A phenylalanine on a helix, with acidic residues and a histidine close by, is the landmark of this binding site. The target is a thioredoxin-like fold domain-containing protein from unclassified Planctomycetota, and the binder is a nanobody of 118 residues.

Target sequence: MTVAIFGKEDCQICKAARKKIAFFLGKWGLSGKVATKFYDMSTVDGMAEGAFHDVLEIPTTIIFAGEKSLARWEGKLPPSSELGAHLQNSLK

Starting nanobody: QVQLQESGGGLVQAGGSLRLSCAASGTSISDYNMGWYRQAPGKERELVAGINTGGIAVYADSVKSRFTISRDNAKNTVYLQMNSLKPEDTAVYYCAAQYRGRLGWRYWGQGTQVTVSS

Predicted complex (target, then binder):
């Protein structure tokens, strides 16, 4: 299971999203079970991955389980209750 | 089980053209996003071009307008048309595949050498 964050290094809201996700993964004991990955949209690799997933706004956060996307938040930080619903419930 | 085989590399003079091919086996590429990477000696591997399942392409700025990625799902093949080649395009070129909806590149070819002489 992977939480992908699409953004830019100089984007303050993107930095806040990364911090919030890391904080809640730690709080829920999931840091070793759920990977996080940041896609820098200022790089060609990040731009390509963003295009492959139709990312139009930053930050965009997507939860992946294998070949499925479970949840997606565009242009905002994921609400902690929604983040928990997808990450904690899928691991029960 | 997916295998990718690049071909079409070689030696070419600056200003010349080459067409790279990436033949896939073990699955249909119709469900895959495809990409071309390159790696010059002593440098990191970099994405040159990518193309999604619907044919929408992205390019590195350094190759934009000179290179064209395309796909032929009936032939299970992806192409990179390289025009107006420069010595700095010299690299090993790799084909890569990503199942749509997955994250990152799962399958890689072995690479084909492109050498552009001045």

All structures here come from modelling, and every effect on binding is predicted from them, not measured. Residues are numbered sequentially along each chain, without an antibody scheme.

At the start, the nanobody's Asn33, Asn52 and Trp105, one from each binding loop (CDR1, CDR2 and CDR3), gather around that phenylalanine, Phe52. The nanobody's framework meets target Val44 and Asp45, while CDR3 reaches from the helix to the target's strands.

## Arginine at 54

Would changing glycine 54 to arginine strengthen the nanobody's grip? Yes, predicted binding strengthens. The CDR2 glycine makes no lasting contact, whereas the long, positive arginine forms a salt bridge with the target's Asp54, a loop residue. This charge pair probably explains the gain, and the change is kept.

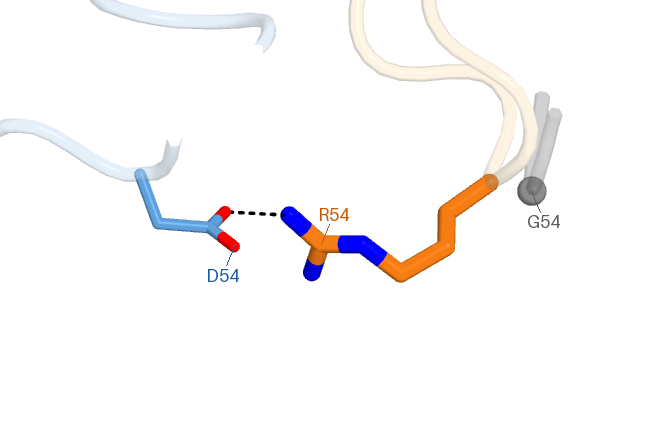
Glycine 54 to arginine, with the old residue in gray, the new side chain in orange and target Asp54 in blue. The close-ups each come from a single predicted structure, whose polar contacts are dashed; the discussion ignores those that don't recur across predictions.

## Valine at 103

Which way does binding move on changing leucine 103 to valine? Downward: predicted binding deteriorates, so leucine stays. This CDR3 leucine nestles among target Thr2, Ala4, Tyr39, Glu49, His53 and Phe64, and valine keeps only Tyr39, apparently too short to fill the space. Nanobody Asn52 gains a hydrogen bond to the backbone of target Ala51, but those from Tyr37 to target Asp45 and from the Gly104 backbone to target Glu49 disappear.

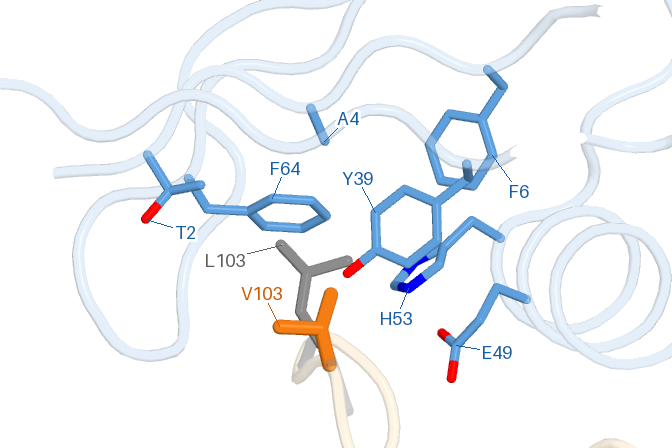
Leucine 103 to valine among target Thr2, Ala4, Phe6, Tyr39, Glu49, His53 and Phe64.

## Phenylalanine at 34

Can changing methionine 34 to phenylalanine be regarded as beneficial? Yes, it is predicted to help, and it joins Arg54 in the best design so far. Either CDR1 residue only grazes target Phe52, and nanobody Leu103 loses its contact with target Ala4, so the contacts do not explain the gain. The ring may support the loop from within.

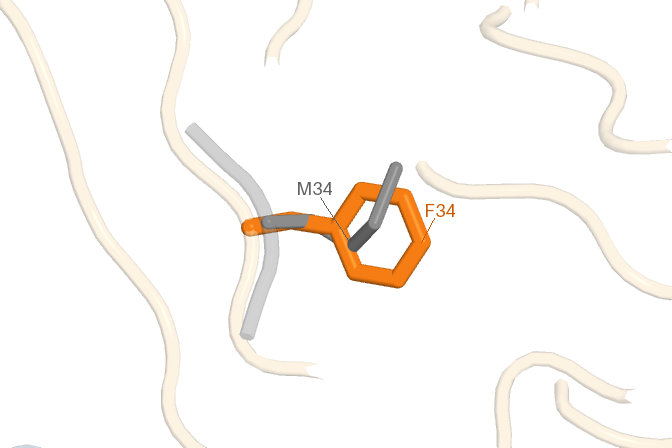
Methionine 34 to phenylalanine, with no target residue near enough to draw.

## Histidine at 33

Would changing asparagine 33 to histidine tighten the hold on the target? No, it weakens the modelled grip and is dropped. Both residues lie against target Phe52, and histidine adds a hydrogen bond to its backbone. The larger side chain may fit less comfortably, at a cost the extra bond cannot repay.

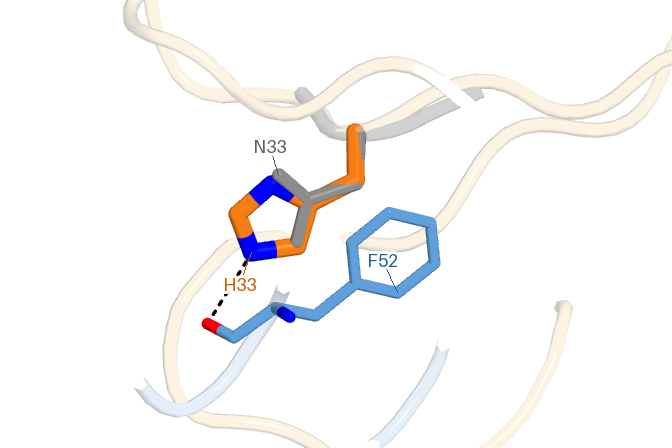
Asparagine 33 to histidine beside target Phe52.

## Phenylalanine at 33

In which direction does changing asparagine 33 to phenylalanine take binding? Steeply downward, in the prediction. Asparagine rests against target Phe52, but the mutant cannot be placed reliably on the target. Aromatic rings often pair well, yet this result and the histidine one suggest too little room for a ring here. Asn33 stays.

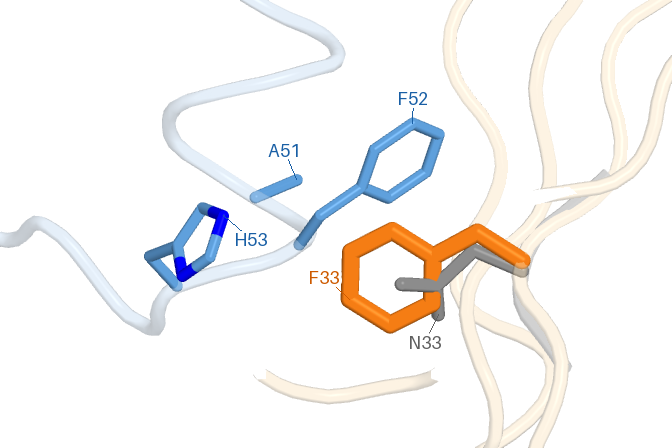
Asparagine 33 to phenylalanine, overlaid on the earlier pose near target Ala51, Phe52 and His53.

## Isoleucine at 103

Is changing leucine 103 to isoleucine good for engaging the target? No, it is predicted to be highly detrimental and is discarded. In the best design so far, leucine contacts target Tyr39, Glu49, His53 and Phe64, and isoleucine trades Tyr39 for Thr2. The two are equal in size, but isoleucine branches nearer the backbone, so shape seems to matter. The contacts do not explain why the penalty is so large.

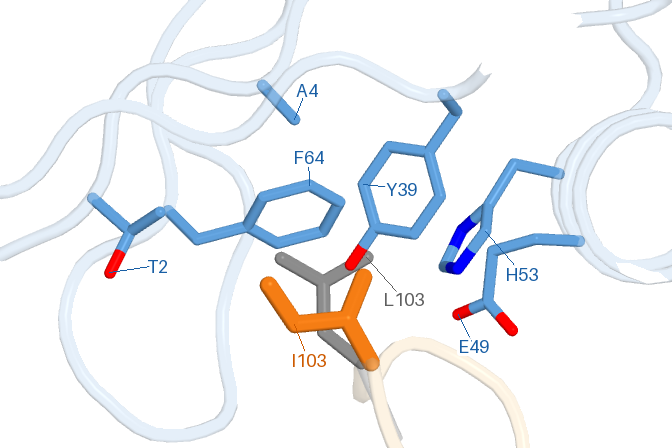
Leucine 103 to isoleucine among target Thr2, Ala4, Tyr39, Glu49, His53 and Phe64.

## Histidine at 34, alanine at 101

Would changing phenylalanine 34 to histidine and glycine 101 to alanine strengthen the grip? No, predicted binding is much weaker, and neither is kept. Position 34 still only brushes target Phe52. In CDR3, the glycine skims target His53, Phe64 and Glu67, while alanine presses against Glu67.

Nanobody Arg102 loses its salt bridge to that glutamate and Ala60 its contact with target Val44, although Tyr99 and Leu103 gain contacts with target Glu67 and Ala4, respectively. The lost bridge or a polar residue at 34 could be responsible, but the changes cannot be separated.

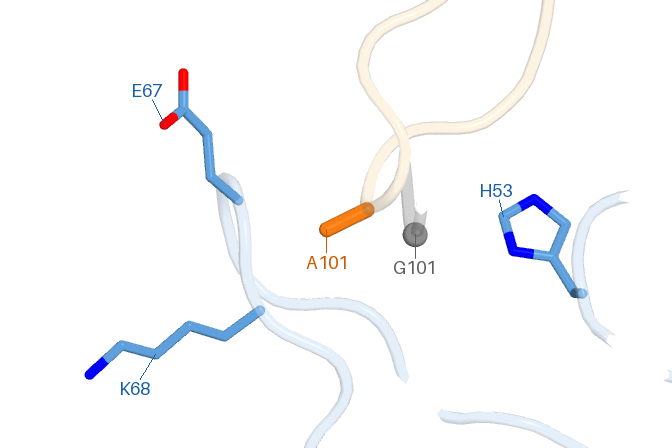
Glycine 101 to alanine near target His53, Glu67 and Lys68.

## Isoleucine at 59

Which way does changing tyrosine 59 to isoleucine shift binding? Neither way: predicted binding stays roughly where it was, and tyrosine is retained. This CDR2 tyrosine lightly touches target Val44 and Met47, and isoleucine just reaches Val44. At the fringe of the interface, another largely nonpolar side chain seems to serve about as well.

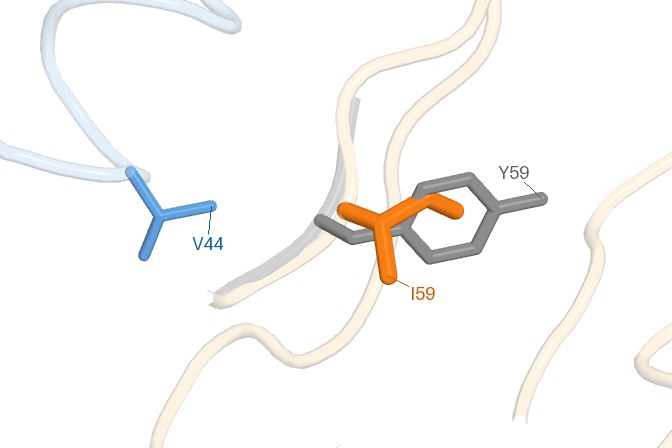
Tyrosine 59 to isoleucine beside target Val44.

## Glycine at 103

Can changing leucine 103 to glycine be counted as helpful? No, the computed effect is severely detrimental, and leucine remains. Glycine has no side chain to offer target Tyr39, Glu49, His53 and Phe64, and modelling finds no dependable arrangement for the complex. This suggests that the leucine anchors CDR3.

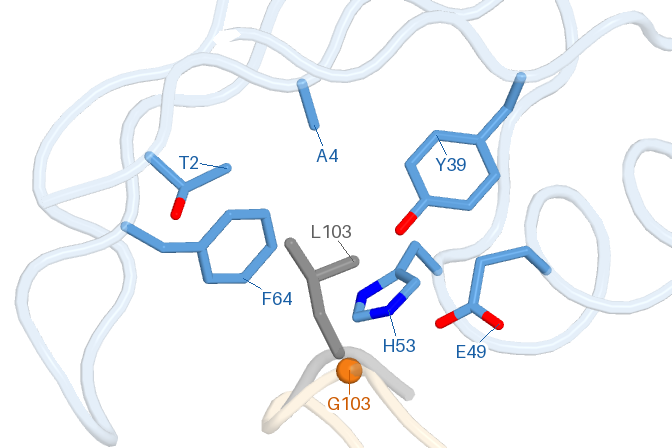
Leucine 103 to glycine, overlaid on the earlier pose among target Thr2, Ala4, Tyr39, Glu49, His53 and Phe64.

## Glutamate at 59

Would changing tyrosine 59 to glutamate make the nanobody hold more firmly? No, it weakens the predicted grip, so tyrosine stays. Like isoleucine, glutamate keeps a glancing contact with target Val44 and loses the one with Met47, so contacts do not distinguish them. A negative charge may be unwelcome beside nonpolar residues on an already acidic helix.

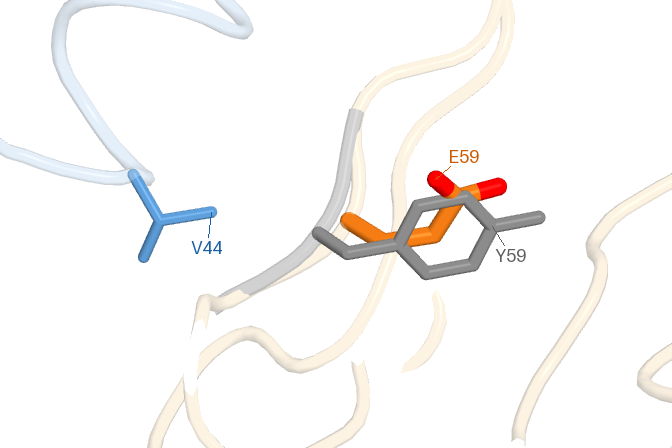
Tyrosine 59 to glutamate beside target Val44.

## Threonine at 51, serine at 103

Where does binding go on changing isoleucine 51 to threonine and leucine 103 to serine? Sharply downward in the prediction, and both are set aside. Beforehand, Ile51 in CDR2 hardly reaches target Phe52, while Leu103 sits against target Tyr39, Glu49, His53 and Phe64. The mutant has no trustworthy placement. Small, polar serine is probably a poor match for those rings, though threonine may also contribute.

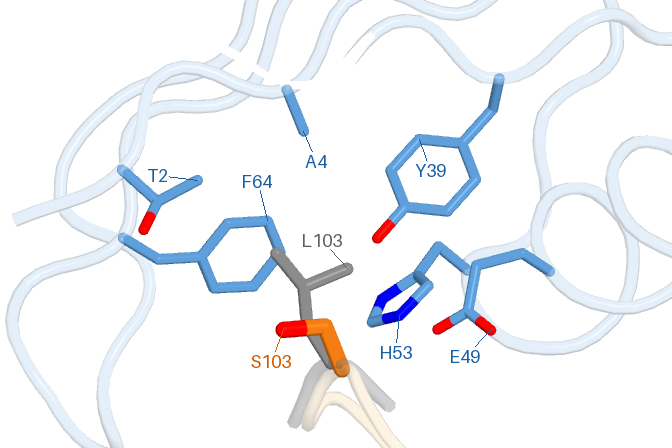
Leucine 103 to serine, overlaid on the earlier pose among target Thr2, Ala4, Tyr39, Glu49, His53 and Phe64.

## Lysine at 100, serine at 106

Does changing arginine 100 to lysine and arginine 106 to serine benefit binding? Yes, the pair is predicted to be beneficial, and both join Arg54 and Phe34 in the best design so far. Neither CDR3 position holds a lasting contact with the target before or after, so contacts offer no explanation. Reduced positive charge or altered loop flexibility might help, and neither change can be credited alone.

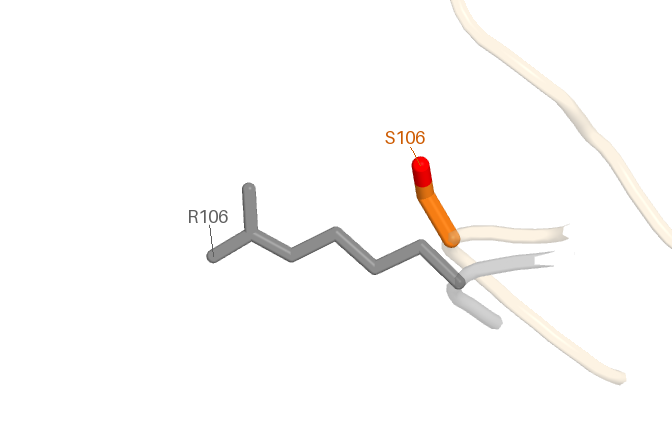
Arginine 106 to serine, with no target residue near enough to draw.

## Tyrosine at 58

Would changing valine 58 to tyrosine improve the grip? No, it greatly weakens modelled binding and is not kept. The CDR2 valine fits against target Met47 and Ala48. Tyrosine meets target Ala51 instead, and the hydrogen bond that nanobody Asn52 now makes to the Ala51 backbone is lost. The ring probably crowds a spot where a compact side chain lets CDR2 lie close to the helix.

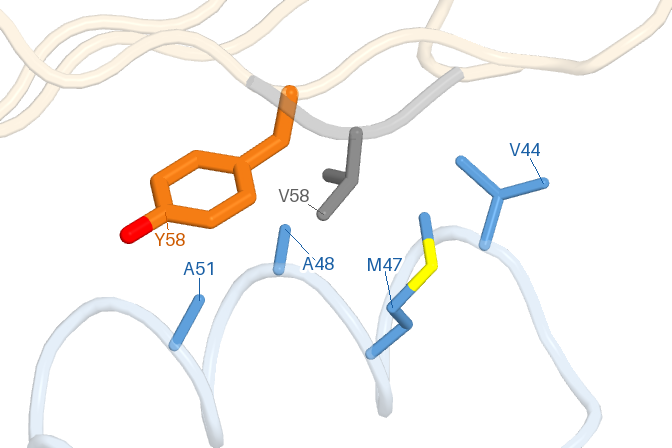
Valine 58 to tyrosine near target Val44, Met47, Ala48 and Ala51.

## Tyrosine at 51, tryptophan at 52

In which direction does binding move on changing isoleucine 51 to tyrosine and asparagine 52 to tryptophan? Far downward, as computed, so neither is adopted. Ile51 only grazes target Phe52, but nanobody Asn52 leans on that ring and hydrogen bonds to the backbone of target Ala51. The mutant yields no convincing complex. Tryptophan plausibly disrupts this close fit, although tyrosine could also distort the loop.

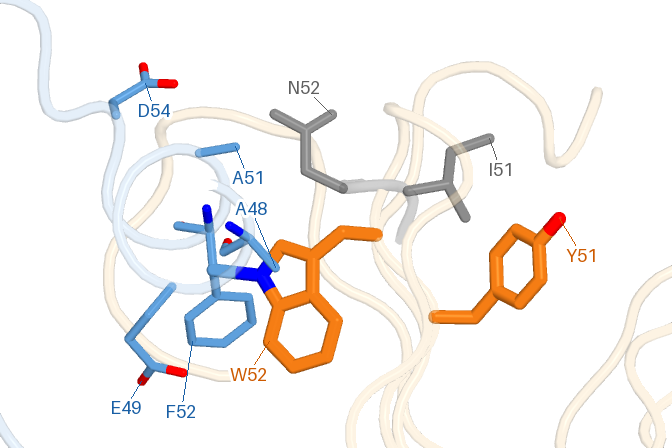
Isoleucine 51 to tyrosine and asparagine 52 to tryptophan, overlaid on the earlier pose near target Ala48, Glu49, Ala51, Phe52 and Asp54.

## Glutamate at 104

Can changing glycine 104 to glutamate be regarded as beneficial? No, it is predicted to be inconsequential, and glycine stays. The glycine backbone hydrogen bonds to target Glu49, while glutamate makes no persistent contact. That bond appears dispensable, and the new charge may point away from the acidic target surface.

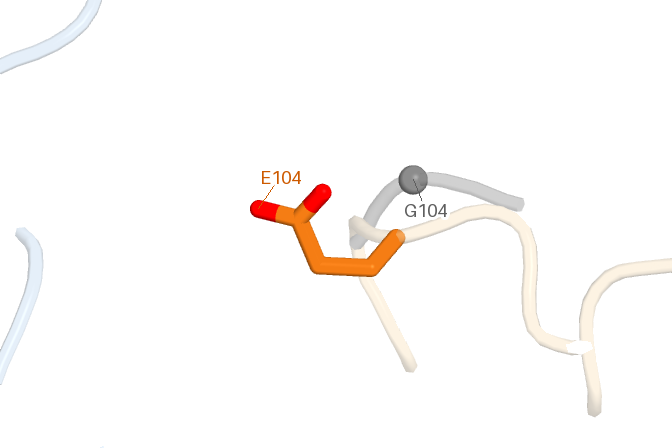
Glycine 104 to glutamate, with no target residue near enough to draw.

## Alanine at 103

Would changing leucine 103 to alanine strengthen binding? No, the predicted grip is far weaker, and leucine is retained. In the best design so far, leucine reaches target Thr2, Ala4, Tyr39, Glu49, His53 and Phe64. Alanine merely brushes His53, and the nanobody's Gly104 loses its backbone bond to Glu49. A methyl group seems much too small to span the space between helix and strands.

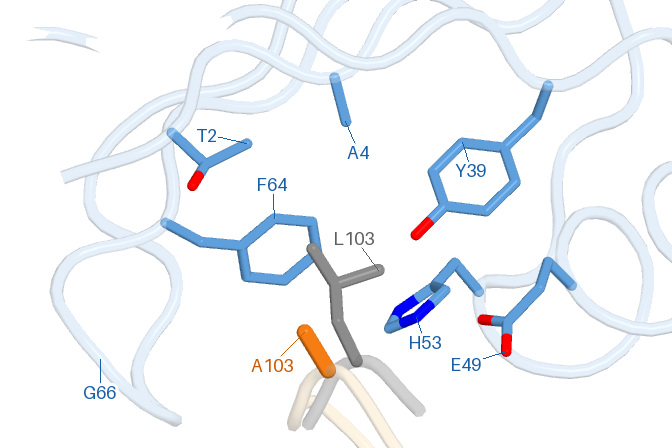
Leucine 103 to alanine among target Thr2, Ala4, Tyr39, Glu49, His53, Phe64 and Gly66.

## Tyrosine at 34, isoleucine at 54

Which way does binding shift on changing phenylalanine 34 to tyrosine and arginine 54 to isoleucine? Downward: predicted binding deteriorates, and both are dropped. Position 34 remains in marginal contact with target Phe52, while isoleucine gives up the salt bridge to target Asp54. Nanobody Asn52 also loses its bond to target Ala51, though Tyr99 gains contact with target Glu67. The missing charge pair is a likely cause, given arginine's earlier benefit, but tyrosine's share is unknown.

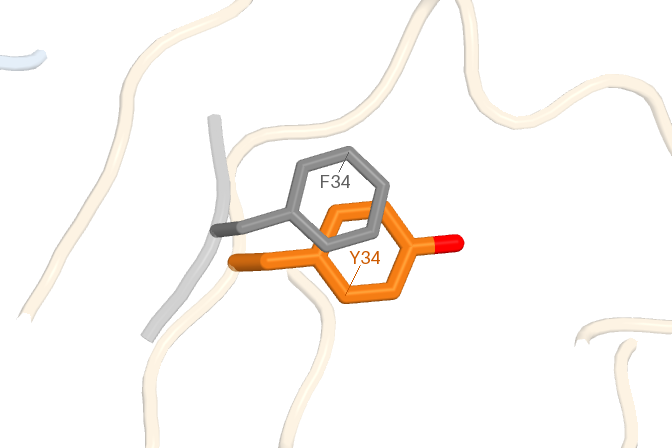
Phenylalanine 34 to tyrosine, with no target residue near enough to draw.

## The resulting nanobody

The best design overall carries methionine 34 to phenylalanine, glycine 54 to arginine, arginine 100 to lysine and arginine 106 to serine. It is predicted to bind far better than the starting nanobody, with moderate confidence in the modelled interface.

Final sequence: QVQLQESGGGLVQAGGSLRLSCAASGTSISDYNFGWYRQAPGKERELVAGINTRGIAVYADSVKSRFTISRDNAKNTVYLQMNSLKPEDTAVYYCAAQYKGRLGWSYWGQGTQVTVSS

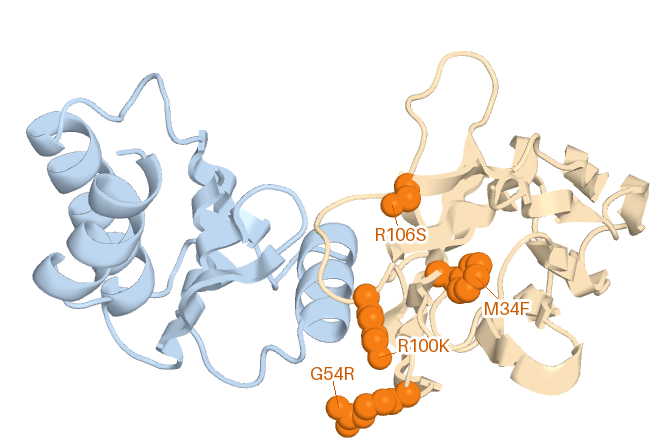
The whole final complex, with the target in pale blue, the nanobody in pale orange and the changed side chains as orange spheres.

Against this target, the predictions favor leucine at binder position 103, seated among target Tyr39, Glu49, His53 and Phe64. Around target Phe52 they favor compact asparagines at 33 and 52, accompanied by Trp105, and along the helix a small nonpolar residue such as Val58. They also favor arginine at 54 to pair with target Asp54. The binder's Arg102 pairs with target Glu67, Gln98 bonds to target Glu49, and Leu47 and Ala60 cover target Val44, though these, like Trp105, are never varied. Phe34 and the combination of Lys100 and Ser106 help for reasons the contacts leave open.

The predictions argue against a smaller or differently branched residue at 103, rings at 33 or 58, bulky aromatics at 51 and 52 together, and a negative charge at 59.